The target is a response regulatory domain-containing protein from the Telluria group.

Target sequence: MSTQEPGAAAASPLRVLLLDDDPFMLALLEDMLDDLSERLGSVDVASATSAKAALALVGQAPRDLLVCDLSMPDMDGIEFLRLVAEGHYQGAVVLLSGMDAGVLRAAERLAMAQGLAILGACRKPVAPAALGELVAQALARRGP

Starting minibinder sequence: MSERLTPERRRLVEEALEELERFLERVRRRRPGEPEFYYGIMLLIRRRDGREELTVGAYIQPNDPELREELRRRFGDRIEDVRERPDGVTVYLI

A model of the two together, with the target as the first chain:
Amino acid sequence: MSTQEPGAAAASPLRVLLLDDDPFMLALLEDMLDDLSERLGSVDVASATSAKAALALVGQAPRDLLVCDLSMPDMDGIEFLRLVAEGHYQGAVVLLSGMDAGVLRAAERLAMAQGLAILGACRKPVAPAALGELVAQALARRGP
Amino acid sequence: MSERLTPERRRLVEEALEELERFLERVRRRRPGEPEFYYGIMLLIRRRDGREELTVGAYIQPNDPELREELRRRFGDRIEDVRERPDGVTVYLI
């Protein structure tokens, strides 16, 4: 009988939550994450089109990575990040936006001041290589 | 071939976007009284054959087999990918 060690303990899927009020963007990001999972390992993706729905999902199950679009005109992305931090979210955050780079940097700084682990902030259109780097960082941060 | 992010590539992809939009608007007009028919189109970057390329993507609701057939007939080999989603379909054109 072969003595195969489970040397790489079967890693649980990276639990990703996507927040964007544009369902077009969510669908495209889900496809991008599906493609990335072929190289980086499995991901478990949930999506929300509102801050309220996203907060409920964060409260229902642990997440390793939030990918948060700050371009939502009906939602204060900074307020969402504040509420996530108040809820003691322990995972990582990636910020996406079509907004001015200065505004994105300001949001990043505010989130860091609130104790959130911000891995990066990038503008749309999101490049697969850039998202892949951030997903890899989230995976490394979570550990085995 | 090798397709790169260039001003010429961007122009060609934007023309494809307009073409797809005209097609989807014709489909929508054939469906009066169906408010659940819904689509969005955008330019995006996709990885293909180890390279990142500017592409046209669309998300369409509902996931309609006849629409998928019409897309294939209209666009043929220009369709890079079509994926079924729980409540819709994503389509990518070269």

All structures and binding effects described here are computed predictions, and none is an experimental measurement.

The first candidate, carrying p.Tyr39Val in the binder's first strand, is predicted to bind worse than the starting design. Binder Tyr39 has no consistent contact with the target, yet the valine variant cannot be docked with confidence. The contacts do not explain the loss.

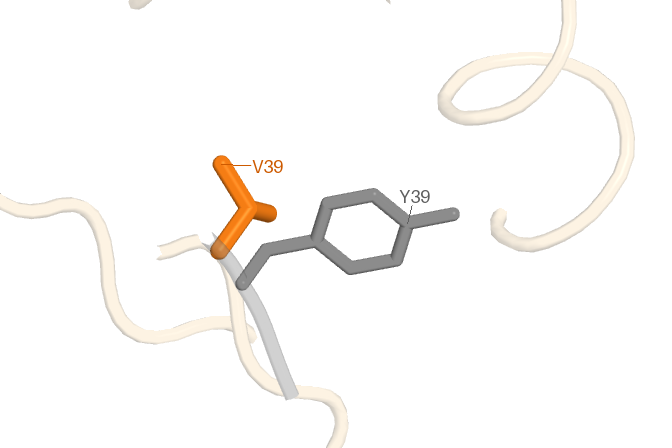
Close-up of p.Tyr39Val on the earlier pose, with the old side chain gray and the new orange; target residues, blue elsewhere, are too distant to appear. Each close-up shows one of several predicted models, with close polar atoms joined by dashes; only those that persist from model to model count as bonds in the text.

Set against the running best, p.Arg85His in the third strand gives inferior predicted binding. Binder Arg85 rests against target Glu30 and forms salt bridges with target Asp31 and Asp34, whereas the variant has no reliable placement. Histidine is shorter and mostly uncharged, so it probably pairs poorly with this acidic helix.

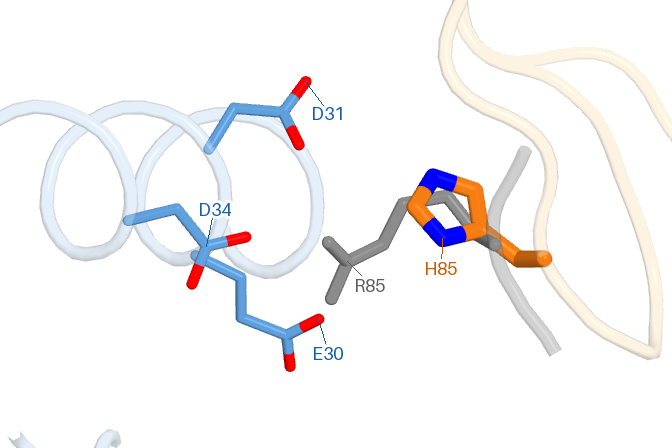
p.Arg85His on the earlier pose, with target Glu30, Asp31 and Asp34.

In terms of predicted binding, p.Arg85Lys is a large improvement and becomes the running best. Lysine keeps the salt bridge to target Asp31, trades the one to Asp34 for one to Glu30, and lies against Ala27 of the same helix. Since the charge is unchanged, the gain likely comes from where lysine places it and how its aliphatic stem fits.

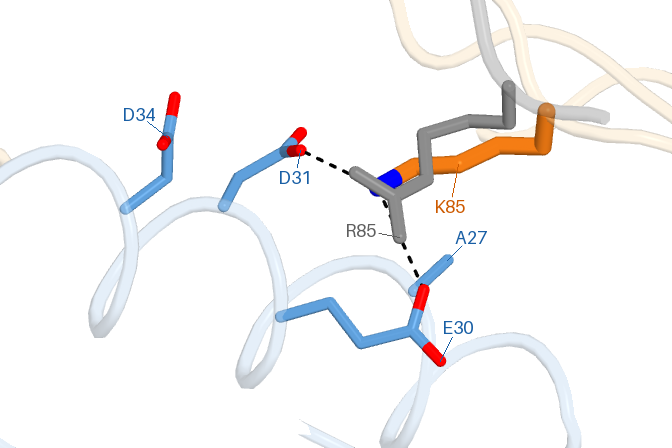
p.Arg85Lys with target Ala27, Glu30, Asp31 and Asp34.

With p.Ala58Gly in the second strand, the binder is expected to bind far more weakly than the running best. Binder Ala58 only grazes target Phe24, but no dependable complex emerges without its methyl group. Glycine's flexibility may unsettle the strand.

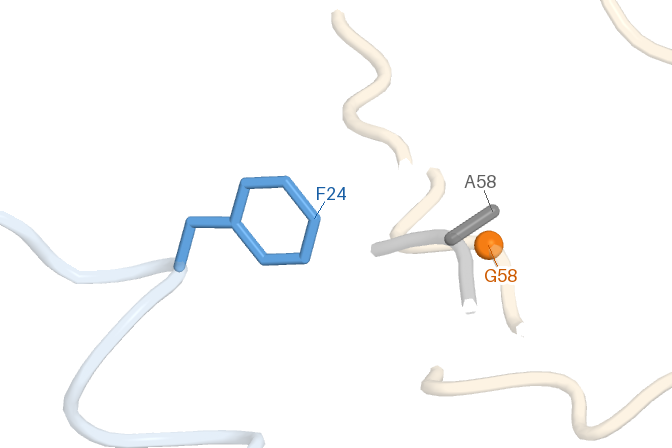
p.Ala58Gly on the earlier pose, with target Phe24.

Modelling p.Gly40Ala with p.Lys85Arg suggests much poorer binding. The candidate adds a methyl group to the first strand beside target Phe24, replaces the lysine that bridges target Glu30 and Asp31, and cannot be placed reliably. Returning to arginine probably contributes, given the earlier comparison, while the alanine's effect is not isolated.

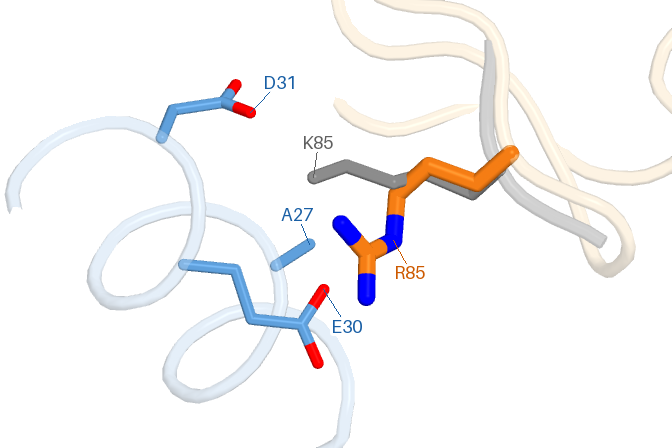
p.Lys85Arg on the earlier pose, with target Ala27, Glu30 and Asp31.

For the candidate combining p.Ile41Gln and p.Gln61Arg, predicted binding is better, and both mutations are carried forward. Binder position 41, in the first strand, skims target Phe24 before and after, and position 61, in the second, has no lasting contact with either side chain. Elsewhere, binder Tyr38 gains packing against target Pro23 and Phe24, as does binder Leu43 against target Pro125, and binder Arg47 is no longer near the like charge of target Arg39. These shifts may outweigh the loss of a salt bridge from binder Arg46 to target Asp35 and of a hydrogen bond from binder Arg83 to the target Asp31 backbone. Neither mutation can be credited alone.

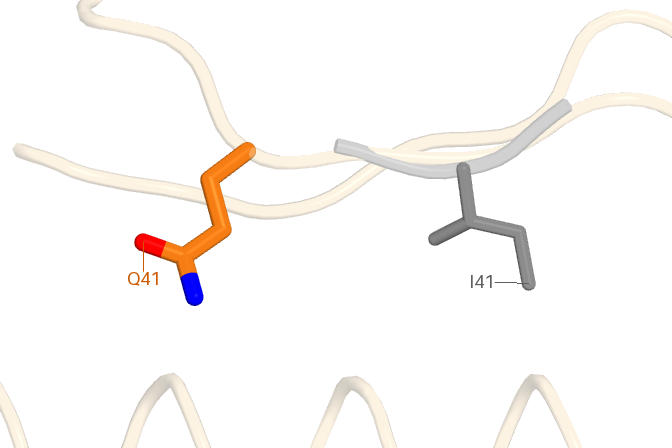
p.Ile41Gln, with the old binder laid onto the new pose and no target residue near enough to draw.

When p.Leu43Ile with p.Lys85Asn is compared with the running best, its computed binding is far inferior. Binder Leu43, in the first strand, lies against target loop residues Pro125 and Ala127, while binder Lys85 pairs with the acidic helix. The variant's placement is uncertain. Losing the positive charge is a plausible cause, although the two effects are not separated.

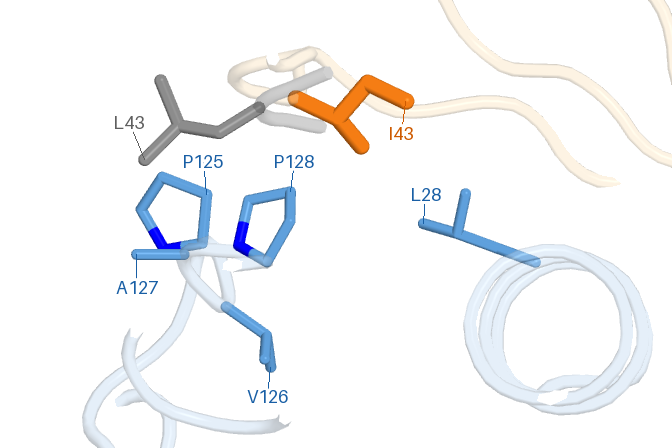
p.Leu43Ile on the earlier pose, with target Leu28 and Pro125 through Pro128.

For predicted binding, p.Met42Lys in the first strand is a step backward. Methionine contacts target Leu28; lysine retains that contact, reaches target Phe24 and Met25, and forms a salt bridge with target Asp22. However, binder Glu52 loses its contacts with target Ala127 and the Ala129 backbone, and binder Thr90 its hydrogen bond to target Asp31. These losses, and the cost of placing a charge among hydrophobic residues, may exceed the gains.

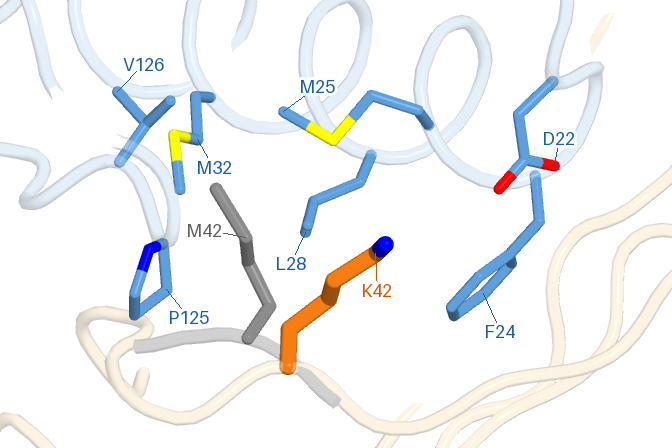
p.Met42Lys with target residues including Asp22, Phe24, Met25 and Leu28.

The candidate with p.Leu44Lys, also in the first strand, is expected to bind about as strongly as the running best and is not retained. Leucine only brushes target Leu28 and Pro128, and lysine just Pro128, so this side chain appears to contribute little in the current pose.

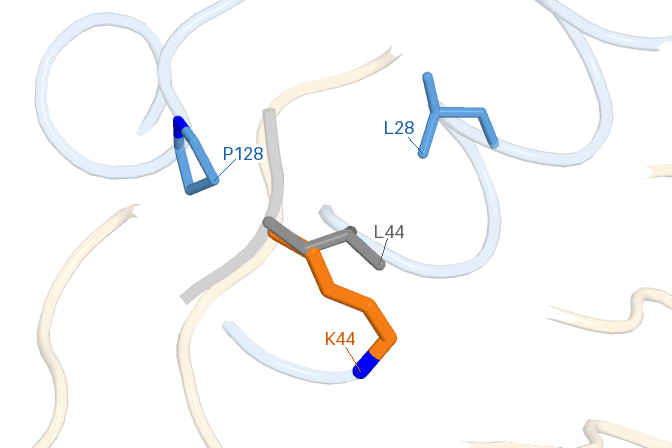
p.Leu44Lys with target Leu28 and Pro128.

Modelling p.Glu52Phe with p.Tyr59Asp, both in the second strand, indicates much poorer binding. Binder Glu52 sits against target Ala127 and Pro128 and hydrogen-bonds to the Ala129 backbone, while binder Tyr59 covers target Pro23, Phe24 and Ala27. No trustworthy pose results. Removing the hydrogen bond, facing a hydrophobic patch with a carboxylate, or both could be responsible.

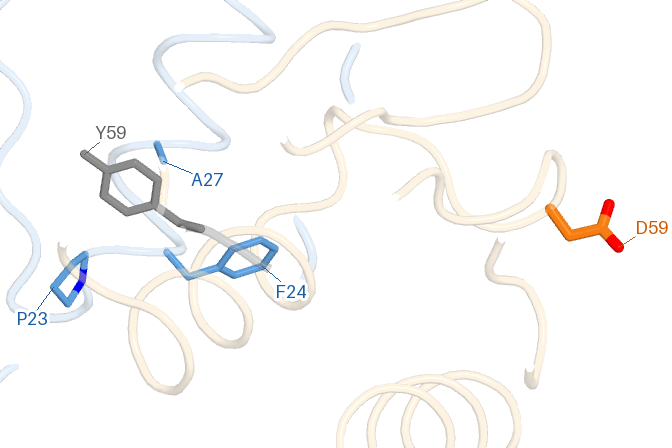
p.Tyr59Asp on the earlier pose, with target Pro23, Phe24 and Ala27.

For p.Glu52Met with p.Lys85His, predicted binding is far worse. The docking is unresolved, but methionine is a poor substitute as a hydrogen-bond acceptor for the target Ala129 backbone, and histidine is unlikely to sustain lysine's salt bridges. The earlier histidine result fits this reading without excluding a cost from methionine.

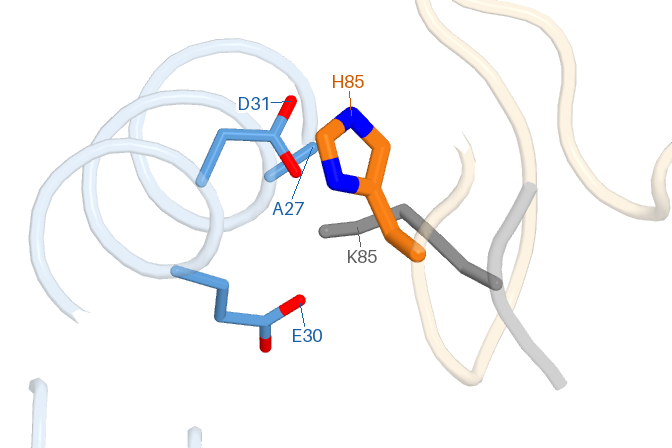
p.Lys85His on the earlier pose, with target Ala27, Glu30 and Asp31.

Set against the running best, p.Leu44Ile with p.Ala58Ile is practically indistinguishable in predicted binding, and neither mutation is kept. Binder Ile44 lightly touches target Pro128, and binder Ile58 target Phe24. Position 58 thus appears to accept isoleucine, which favors strands, more readily than glycine, consistent with a structural role.

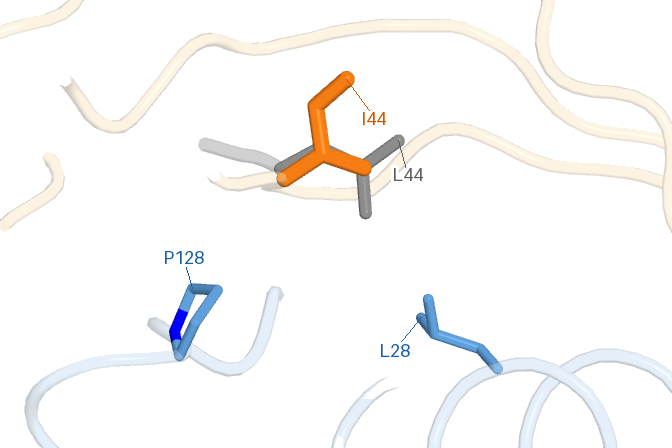
p.Leu44Ile with target Leu28 and Pro128.

In computed binding, p.Tyr38Val in the first strand is a large step backward. Binder Tyr38 lies against target Pro23 and Phe24, and the variant has no well-defined bound position. Valine is probably too short to cover the same surface as the aromatic ring.

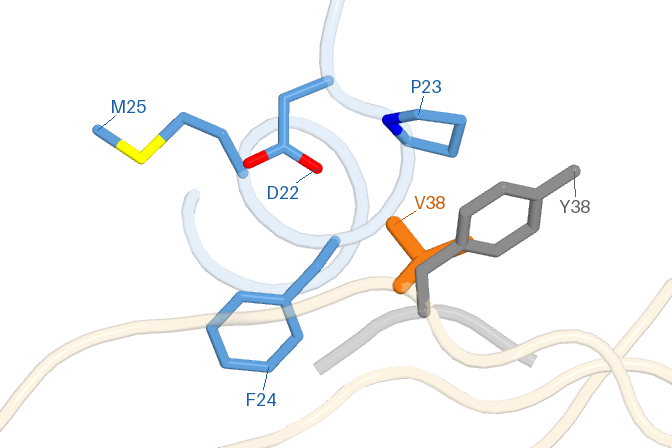
p.Tyr38Val on the earlier pose, with target Asp22 through Met25.

With p.Glu52Trp and p.Tyr92Phe, the binder is predicted to bind far more weakly. Binder Trp52 meets target Pro128 and Ala129 but lacks glutamate's hydrogen bond to the backbone. In the fourth strand, binder Tyr92 contacts target Leu28 and Asp31 and hydrogen-bonds to the latter, which phenylalanine merely grazes. Binder Thr90 also loses its hydrogen bond to that aspartate, and binder Lys85 its packing with target Glu30. Either mutation could contribute.

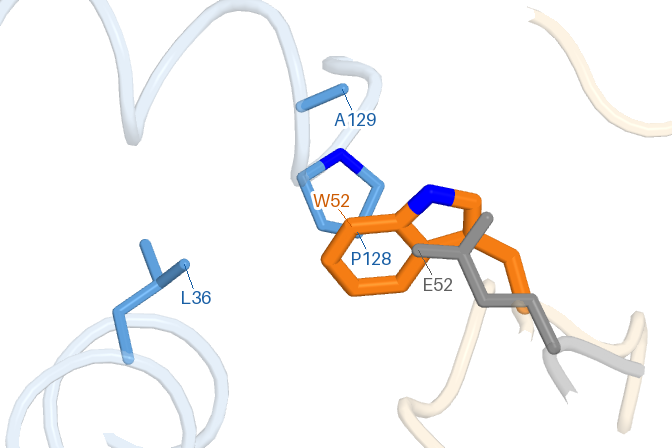
p.Glu52Trp, with the old binder laid onto the new pose, beside target Leu36, Pro128 and Ala129.

Modelling p.Leu43Ile with p.Ile45Pro suggests better binding, and this first-strand pair enters the running best. Binder Ile43 keeps leucine's contacts with target Pro125 and Ala127 and adds Pro128, from which binder position 45 largely withdraws. Binder Arg83 regains its hydrogen bond to the target Asp31 backbone, while binder Glu52 and Lys85 lose packing with target Ala127 and Glu30, respectively. The pair may fit the target loop better, but neither mutation is tested alone.

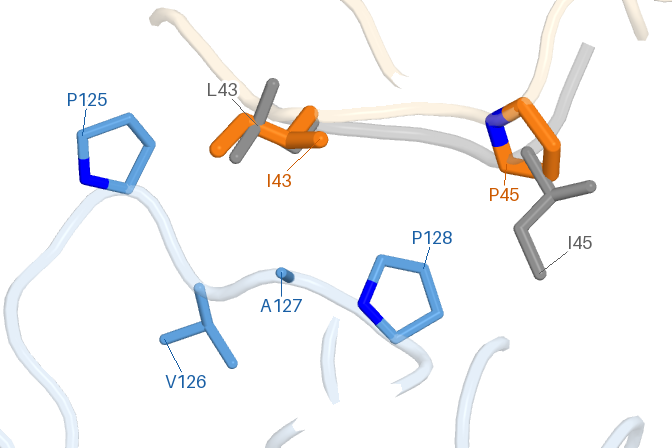
p.Leu43Ile and p.Ile45Pro with target Pro125 through Pro128.

For p.Gly40Glu with p.Met42Lys, the modelled binding is far worse. Binder Gly40 skims target Phe24, binder Met42 nestles against target Phe24 and Leu28, and the variant finds no convincing pose. Two charges probably suit this hydrophobic surface poorly, in line with the result for p.Met42Lys alone.

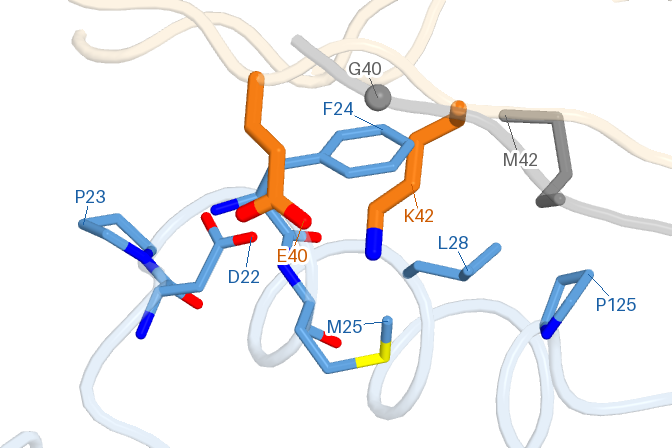
p.Met42Lys and p.Gly40Glu on the earlier pose, with target Asp22 through Met25, Leu28 and Pro125.

Compared with the running best, p.Tyr92Phe alone gives far inferior predicted binding. The ring still contacts target Leu28 and Asp31, but the hydrogen bond to Asp31 disappears, and binder Ile43 loses target Pro125 and Ala127. New contacts from binder Tyr38, Pro45 and Arg46 to target Asp22, Ala127 and Asp35, respectively, do not compensate. Because only a hydroxyl group is removed, its hydrogen bond likely helps hold the interface in register.

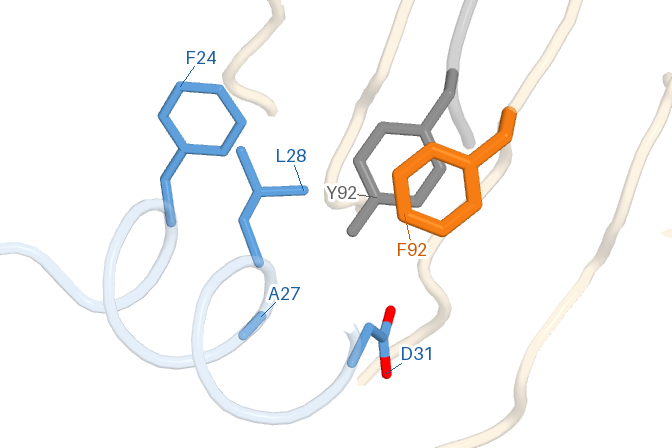
p.Tyr92Phe with target Phe24, Ala27, Leu28 and Asp31.

The overall best design carries p.Ile41Gln, p.Leu43Ile, p.Ile45Pro, p.Gln61Arg and p.Arg85Lys. Its interface is modelled with confidence, and it is predicted to bind far better than the starting design.

Final sequence: MSERLTPERRRLVEEALEELERFLERVRRRRPGEPEFYYGQMILPRRRDGREELTVGAYIRPNDPELREELRRRFGDRIEDVREKPDGVTVYLI

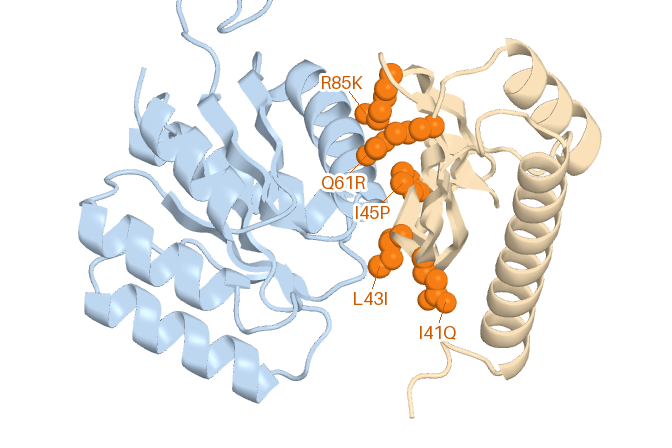
The final complex, with the target pale blue, the binder pale orange and side chains that differ from the start as orange spheres.

The predictions favor a binder that covers the target's hydrophobic patch of Pro23, Phe24, Ala27 and Leu28 with aromatic or nonpolar side chains, here binder Tyr38, Met42 and Tyr59. A nonpolar residue at binder position 43, here isoleucine accompanied by Pro45, meets target Pro125, Ala127 and Pro128. The acidic part of the helix calls for positive charge: binder Lys85, preferred over arginine, pairs with target Glu30 and Asp31, and binder Arg83 with target Asp34 and Asp35. Hydroxyl groups on binder Thr90 and Tyr92 complete the polar network around target Asp31.

On the binder, the predictions disfavor removing the Tyr92 hydroxyl, histidine at 85, lysine at 42, valine at 38 or 39, and glycine at 58. Replacements of Gly40, Glu52 and Tyr59 also fare poorly, though they are tested only alongside other mutations, whereas position 44 tolerates both substitutions tried.